The target was a bacterial mannose-6-phosphate isomerase type II C-terminal domain-containing protein, possibly a single domain of it: MTKPLQYPDLPFDSWTWGTEHLIRGDKPDHKYTCKILAPKKGRSGCLSLQYHLEKTESWIVLTGIAWILIAVEGQVATRIMQPGDIQNIEAGTIHRLMAVSDDLKVLEPSTPDRHAADKSVPKDVVRLHCVHGREVDRARNSEEEKLVKLCVEYTEAAIEAVERGELPIEHNPEYLVGRGAFRIEL

The starting binder was a 64-residue miniprotein: MTLSEKVEKLAKRVPFHGEIHEEQKDEIKRSIRRALRYVLGMEGDDDDDDDDDDARRRRRRDDR

Modelled complex:
């Protein structure tokens, strides 16, 4: 039997959607943050539909299977990610993550969270939708409101697929070619 | 493919890697290495275990 993976005594947060462990980014002079995200499978672990004002980040799937959603420039793309898959996410890009499998672990290197380092700086995250009923911010304009509605529709379809034990359908995944999508053999 | 080779390939694709100080490049690679070891159980003959020992030592004996 494979020995269970052990994290050393890393700082972590436990949220309704799952856990995140901090590998780096707990000191003021750190120039990047790196976390391991472990969302619960399906609806209970579905992260917010959101964008960042300044933060850029990467999602690297280490184990399990993820469904992601990226919306930018009037397009919504959804992608199934397997171990070794990478999605880079620039500031301002609407994104969402959901676990298709129980064992999803996503490595998330990112530029620093300036609000965490200085509470006088406004929060960097803008939440557009939450499947858990948390408060959301206004969309930037009416075109984004329509985009958010489509993002939610694609999210619900993906959740339903996972609940049936199926992989979600990918919408427009070719749009992500040249827009931060890569694959490395792990 | 070795742990170090996987770390290099992954680090190449992180968008802030190539435009930061050399010190940050090494820190990003070290973080990726730790993640691969912790999550995937990968083992290598690289010597980055030294940093783990230092972290444990600094925090264990203070009466906070």
């Amino acid at each position: 039997m494979t020995k269970p993976l052990q994290y050393p005594d890393l700082p972590f947060d436990s949220w309704t959607w799952g856990t995140e462990h901090l590998i780096r980014g707990d000191k003021p002079d750190h120039k990047y943050t790196c976390k391991i995200l472990a969302p619960k499978k399906g609806r209970s672990g579905c992260l917010s539909l959101q964008y960042h004002l300044e933060k850029t980040e990467s999602w690297i799937v280490l184990t399990g299977i993820a469904w992601i959603l990226i919306a930018v420039e009037g397009q919504v793309a959804t992608r199934i990610m397997q171990p070794g898959d990478i999605q880079n996410i620039e500031a301002g890009t609407i994104h969402r993550l959901m676990a298709v499998s129980d064992d999803l672990k996503v490595l998330e290197p990112s530029t620093p969270d300036r609000h965490a380092a200085d509470k006088s700086v406004p929060k960097d995250v803008v939440r557009l939708h939450c499947v858990h009923g948390r408060e959301v911010d206004r969309a930037r304009n009416s075109e984004e409101e329509k985009l958010v509605k489509l993002c939610v529709e694609y999210t619900e379809a993906a959740i339903e697929a996972v609940e049936r034990g199926e992989l979600p359908i990918e919408h427009n995944p070719e749009y992500l070619v040249g827009r931060g999508a890569f694959r490395i053999e792990l | 493919m070795t742990l170090s080779e996987k770390v290099e390939k992954l680090a190449k694709r992180v968008p802030f890697h190539g435009e930061i100080h050399e010190e940050q490049k090494d820190e990003i690679k070290r973080s990726i290495r730790r993640a691969l070891r912790y999550v995937l159980g990968m083992e290598g003959d690289d010597d980055d275990d030294d940093d783990d020992d230092d972290a444990r030592r600094r925090r264990r004996r203070d009466d906070r």

The site lay mostly on the target's strands. The binder's first helix met target Ile86, Phe182, Ile184 and Leu186, the following loop covered target Asn88 and Pro109, and the second helix ran from target Arg24 and Tyr32 toward Leu62. A highly charged tail completed the binder. All structures and outcomes here were computed predictions, untested by experiment. Swaps always refer to binder residues, and the starting binder served as the current lead until bettered.

## Mutant 1: p.Arg60Leu

Arg60, in the tail, had no stable contact with the target. Swapping it for leucine was expected to make no difference. Leu60 found no partner either, probably explaining the tie, although binder Glu43 now touched target Thr2.

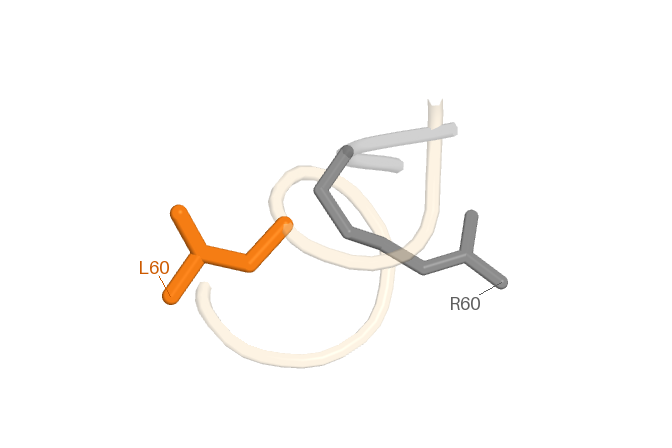
The p.Arg60Leu swap is overlaid with the old side chain gray and the new orange; target residues, blue in other close-ups, are too distant to appear. Only one of the repeated predictions is pictured each time, with dashes for its possible hydrogen bonds; the description keeps to bonds found in a majority of the models.

## Mutant 2: p.Val14Ile

Loop residue Val14 rested on target Pro109. Isoleucine was expected neither to help nor to hurt. It kept the same partner, so its extra carbon apparently added little.

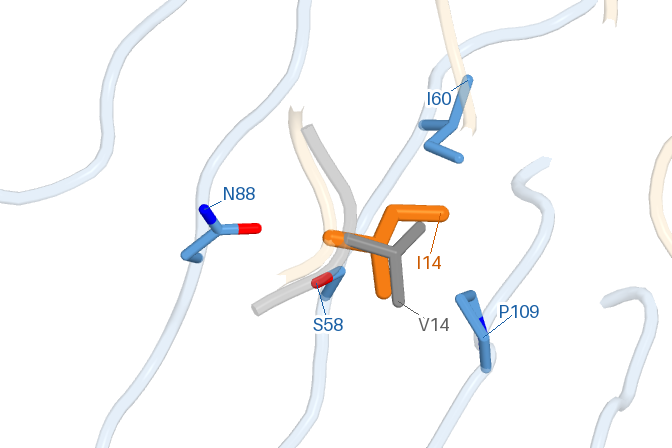
The p.Val14Ile swap is shown with target Ser58, Ile60, Asn88 and Pro109.

## Mutant 3: p.Arg13Lys and p.Arg34Val

In the first helix, Arg13 lay against target Ile86 and Phe182, its backbone hydrogen-bonded to target Asn88. In the second, Arg34 touched target Ile23 and bonded to its backbone. The pair was expected to be neutral.

Lys13 kept those contacts and added target Ile184, while Val34 kept only the packing. Binder Asp62 gained bonds to target Trp17 and Arg134, so gains may have offset the loss.

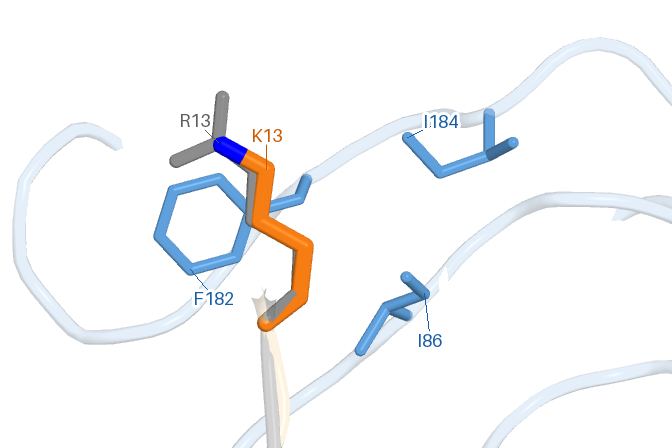
The p.Arg13Lys swap is shown with target Ile86, Phe182 and Ile184.

## Mutant 4: p.Gln24Asp and p.Arg59Gln

Gln24, early in the second helix, touched target Lys31, while tail residue Arg59 had no regular partner. No real change was expected from these swaps. The binder shifted, Asp24 grazed target Arg24, and Gln59 stayed free. Two binder backbone bonds to target Tyr32 disappeared, suggesting they were dispensable.

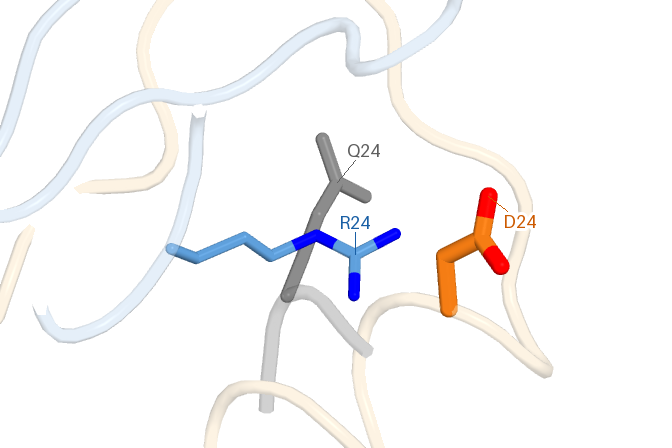
An overlay shows p.Gln24Asp near target Arg24.

## Mutant 5: p.Phe16Tyr and p.Ala35Val

Loop residue Phe16 nestled among target Tyr32, Pro109, Ser110 and Thr111, and Ala35 in the second helix faced target Leu107. Enlarging both was expected to hurt badly.

The binder moved, and Tyr16 retained only target Tyr32. Val35 added target Ile23 and Ile36, but the first helix lost its bond to target Asn88. Either larger side chain may have crowded the interface; neither was tested alone.

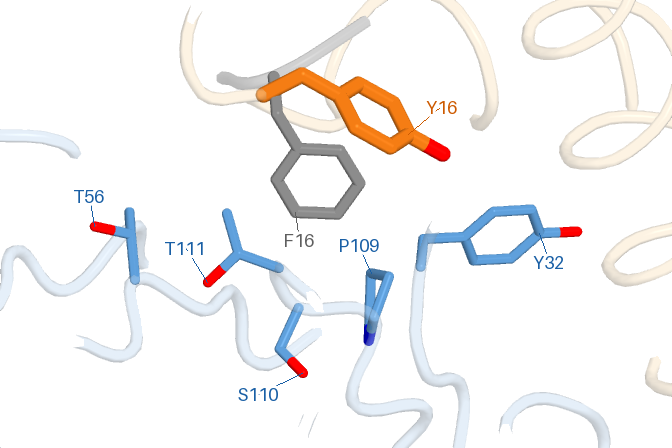
The p.Phe16Tyr swap is shown with target Tyr32, Thr56, Pro109, Ser110 and Thr111.

## Mutant 6: p.Lys6Arg and p.Lys9Met

Along the first helix, Lys6 leaned on target Leu186 and Lys9 on target Ile184. This mutant came out level with the current lead. Both contacts survived, plausibly because arginine and methionine also offer long side chains to these nonpolar partners.

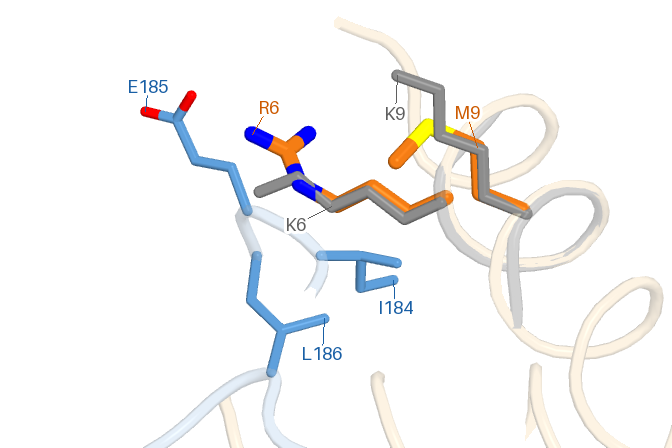
The p.Lys6Arg and p.Lys9Met swaps appear beside target Ile184, Glu185 and Leu186.

## Mutant 7: p.Phe16His

Phe16, seated against target Tyr32 and Pro109 through Thr111, now changed alone. Histidine was expected to do about as well. Yet it made no lasting contact, and three hydrogen bonds to target Tyr32 vanished while binder Ile32 gained target Leu107. The contacts did not explain the tie.

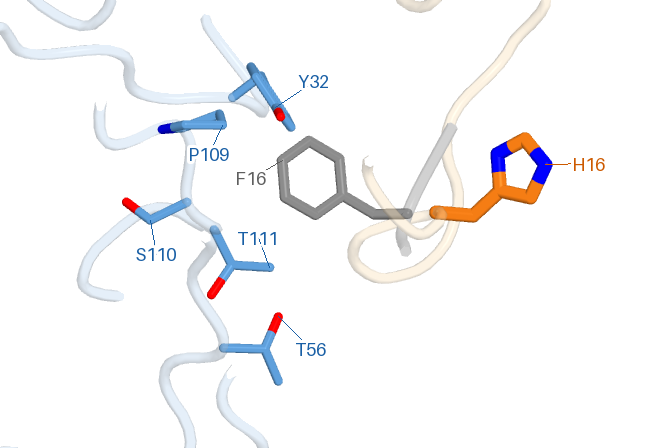
The p.Phe16His swap is shown with target Tyr32, Thr56, Pro109, Ser110 and Thr111.

## Mutant 8: p.Ile32Val and p.Leu36Pro

Within the second helix, Ile32 brushed target Leu107, and Leu36 brushed target Leu62 and Leu186. These swaps were expected to hurt severely, and the binder could no longer be placed reliably. Proline was the likelier cause, though not isolated: it lacks the backbone amide hydrogen that a helix uses for bonding.

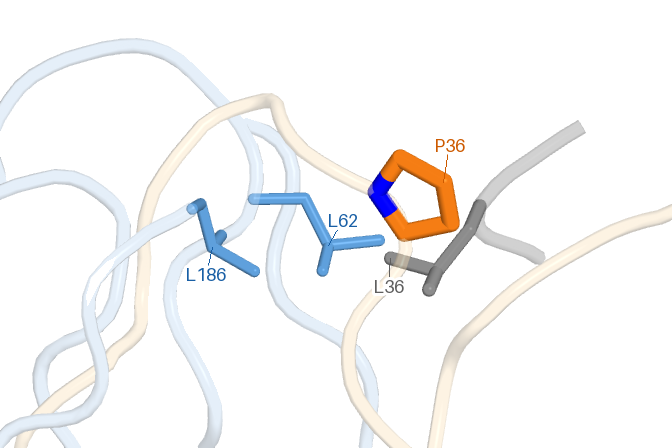
The p.Leu36Pro swap is laid onto the earlier pose beside target Leu62 and Leu186.

## Mutant 9: p.Arg13Asp and p.Leu36Phe

Arg13 covered target Ile86 and Phe182 and bonded to target Asn88, whereas Leu36 scarcely reached target Leu62 and Leu186. The combination was expected to hurt greatly.

Phe36 settled against both its neighbors, but the binder shifted and Asp13 merely skimmed target Asn88. Aspartate was probably too short and polar to cover the nonpolar patch as arginine and lysine had, although phenylalanine's bulk may have contributed.

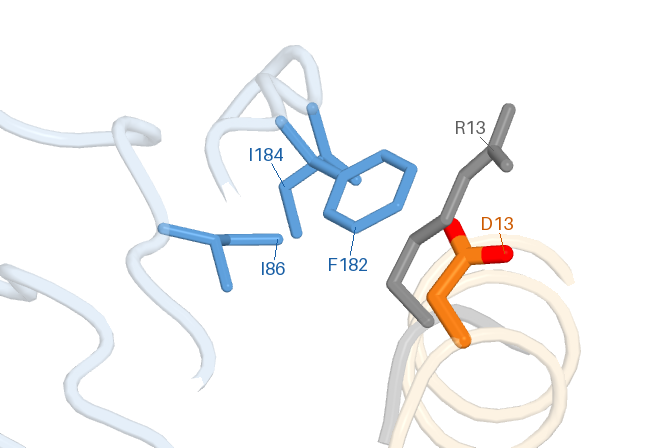
The p.Arg13Asp swap is shown with target Ile86, Phe182 and Ile184.

## Mutant 10: p.Pro15Ala and p.Arg61Ala

Loop residue Pro15 touched target Asn88, and tail residue Arg61 had no consistent partner. The two alanines were expected to help, and this mutant became the current lead.

Ala15 kept that contact and formed a backbone hydrogen bond to target Ser58, possibly through the amide hydrogen that proline lacked. Ala61 grazed target Trp15, and binder Leu10 reached target Ile60. The credit could not be divided between the swaps.

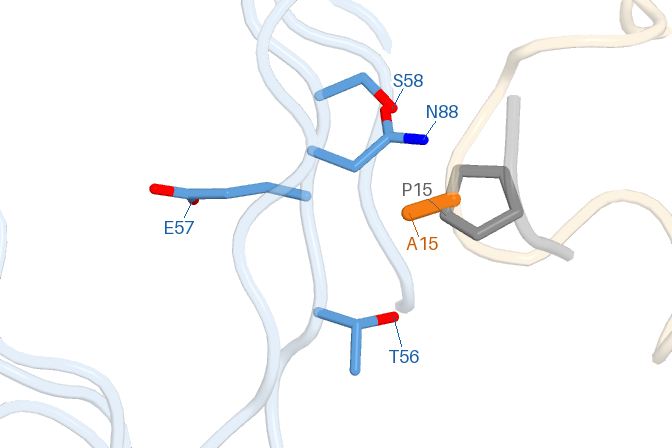
The p.Pro15Ala swap is shown with target Thr56, Glu57, Ser58 and Asn88.

## Mutant 11: p.Val39Tyr and p.Arg64Leu

Val39, late in the second helix, contacted target Tyr7, Ile36, Leu62 and Lys105. In the current lead, terminal Arg64 lay against target Trp17, Leu37 and Leu47, with salt bridges to target Glu20 and Glu108. Replacing both was expected to hurt.

The binder shifted, Tyr39 traded target Tyr7 for Leu5, and Leu64 made no stable contact. Losing the salt bridges was a plausible cause, though the larger tyrosine could also have mattered.

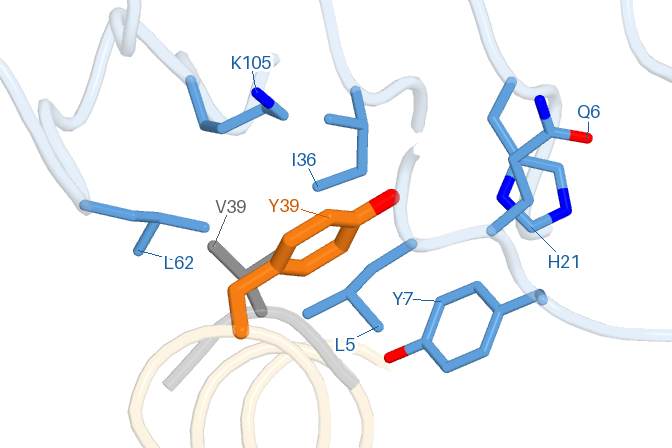
The p.Val39Tyr swap appears among target residues including Leu5, Tyr7, Ile36, Leu62 and Lys105.

## Mutant 12: p.Ile28Leu

Ile28, in the second helix, met target Tyr32 through packing and a backbone hydrogen bond. Leucine was expected to help, and it joined both alanines in the current lead.

Leu28 kept the same contacts, while binder Tyr38 gained a backbone-to-backbone bond with target Leu5. Leucine suits helices better than isoleucine, which branches next to the backbone, so the helix may have seated better.

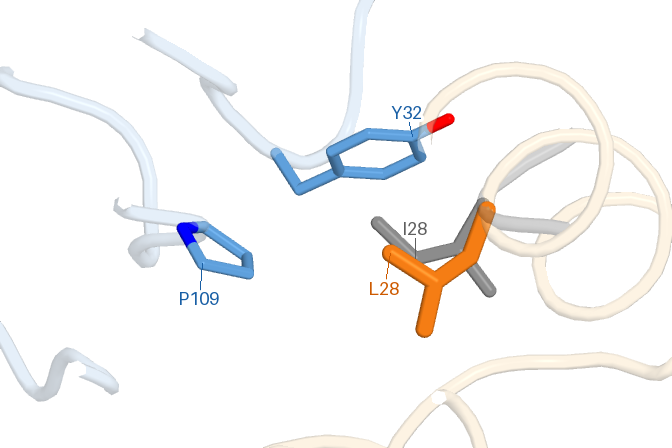
The p.Ile28Leu swap is shown with target Tyr32 and Pro109.

## Mutant 13: p.Arg13Lys

Arg13 still engaged target Ile86, Phe182 and Asn88. On its own, lysine was expected to change little. It preserved all three contacts, although binder Tyr38 lost its new bond. Either long, positively charged side chain seemed to serve.

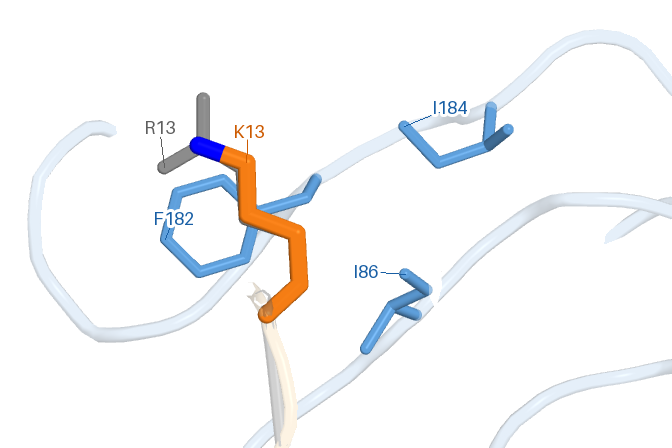
The lone p.Arg13Lys swap appears beside target Ile86, Phe182 and Ile184.

## Mutant 14: p.Val7Ala and p.Ser31Val

Val7, in the first helix, had no persistent target contact. Ser31, in the second, touched target Cys34 and hydrogen-bonded to target Tyr32. Together the swaps were expected to hurt.

Ala7 remained off the interface, and Val31 touched target Ile23, Arg24 and Cys34 but left Tyr32. Mutant 7 had lost the serine's bond without penalty, so valine's bulk, or poorer packing inside the binder around Ala7, may have mattered more.

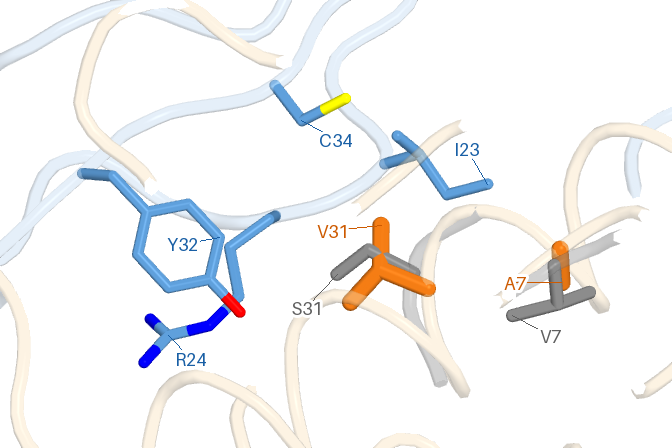
The p.Ser31Val and p.Val7Ala swaps are shown with target Ile23, Arg24, Tyr32 and Cys34.

## Mutant 15: p.Ala15Asn

Ala15 rested on target Asn88, its backbone bonded to target Ser58. Asparagine here was expected to hurt. It lost the bond and only brushed target Thr56, Ser58 and Asn88, while binder Met42 left target Leu186. The larger side chain probably kept the loop from approaching closely.

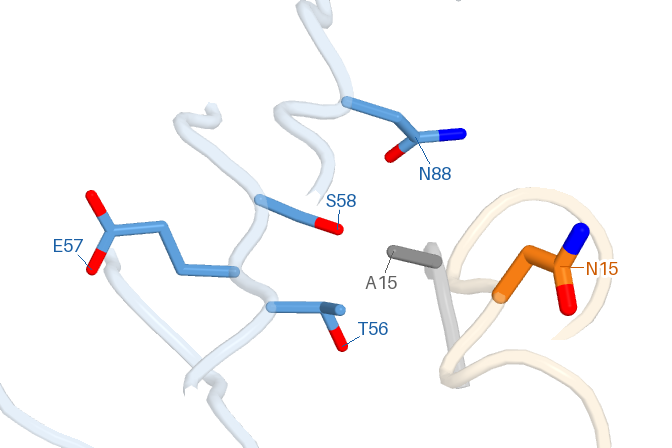
The p.Ala15Asn swap is shown with target Thr56, Glu57, Ser58 and Asn88.

## What the predictions favored

Mutant 12, carrying p.Pro15Ala, p.Ile28Leu and p.Arg61Ala, was the best design, predicted to be far better than the start and to form a confidently modelled interface: MTLSEKVEKLAKRVAFHGEIHEEQKDELKRSIRRALRYVLGMEGDDDDDDDDDDARRRRRADDR

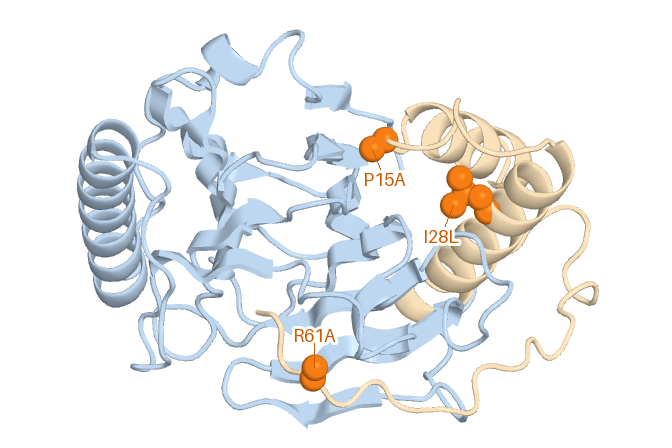
The final complex shows the target in pale blue and the binder in pale orange, with changed side chains as orange spheres.

In the binder's first helix, the predictions favored long side chains at 6, 9 and 13, which together with Leu10 covered the target's nonpolar patch; arginine or lysine suited 13. The loop did best with alanine at 15, its backbone bonded to target Ser58, and accepted phenylalanine or histidine at 16.

The favored second helix had leucine at 28 against target Tyr32, small residues at 31 and 35, and nonpolar packing from Tyr38 and Val39. In the tail, Arg64 paired with target Glu20 and Glu108.

The predictions argued directly against asparagine at 15. On the weaker evidence of paired swaps, they also discouraged proline within the second helix, aspartate at 13, extra bulk at 16, 31, 35 or 39, and loss of the terminal arginine.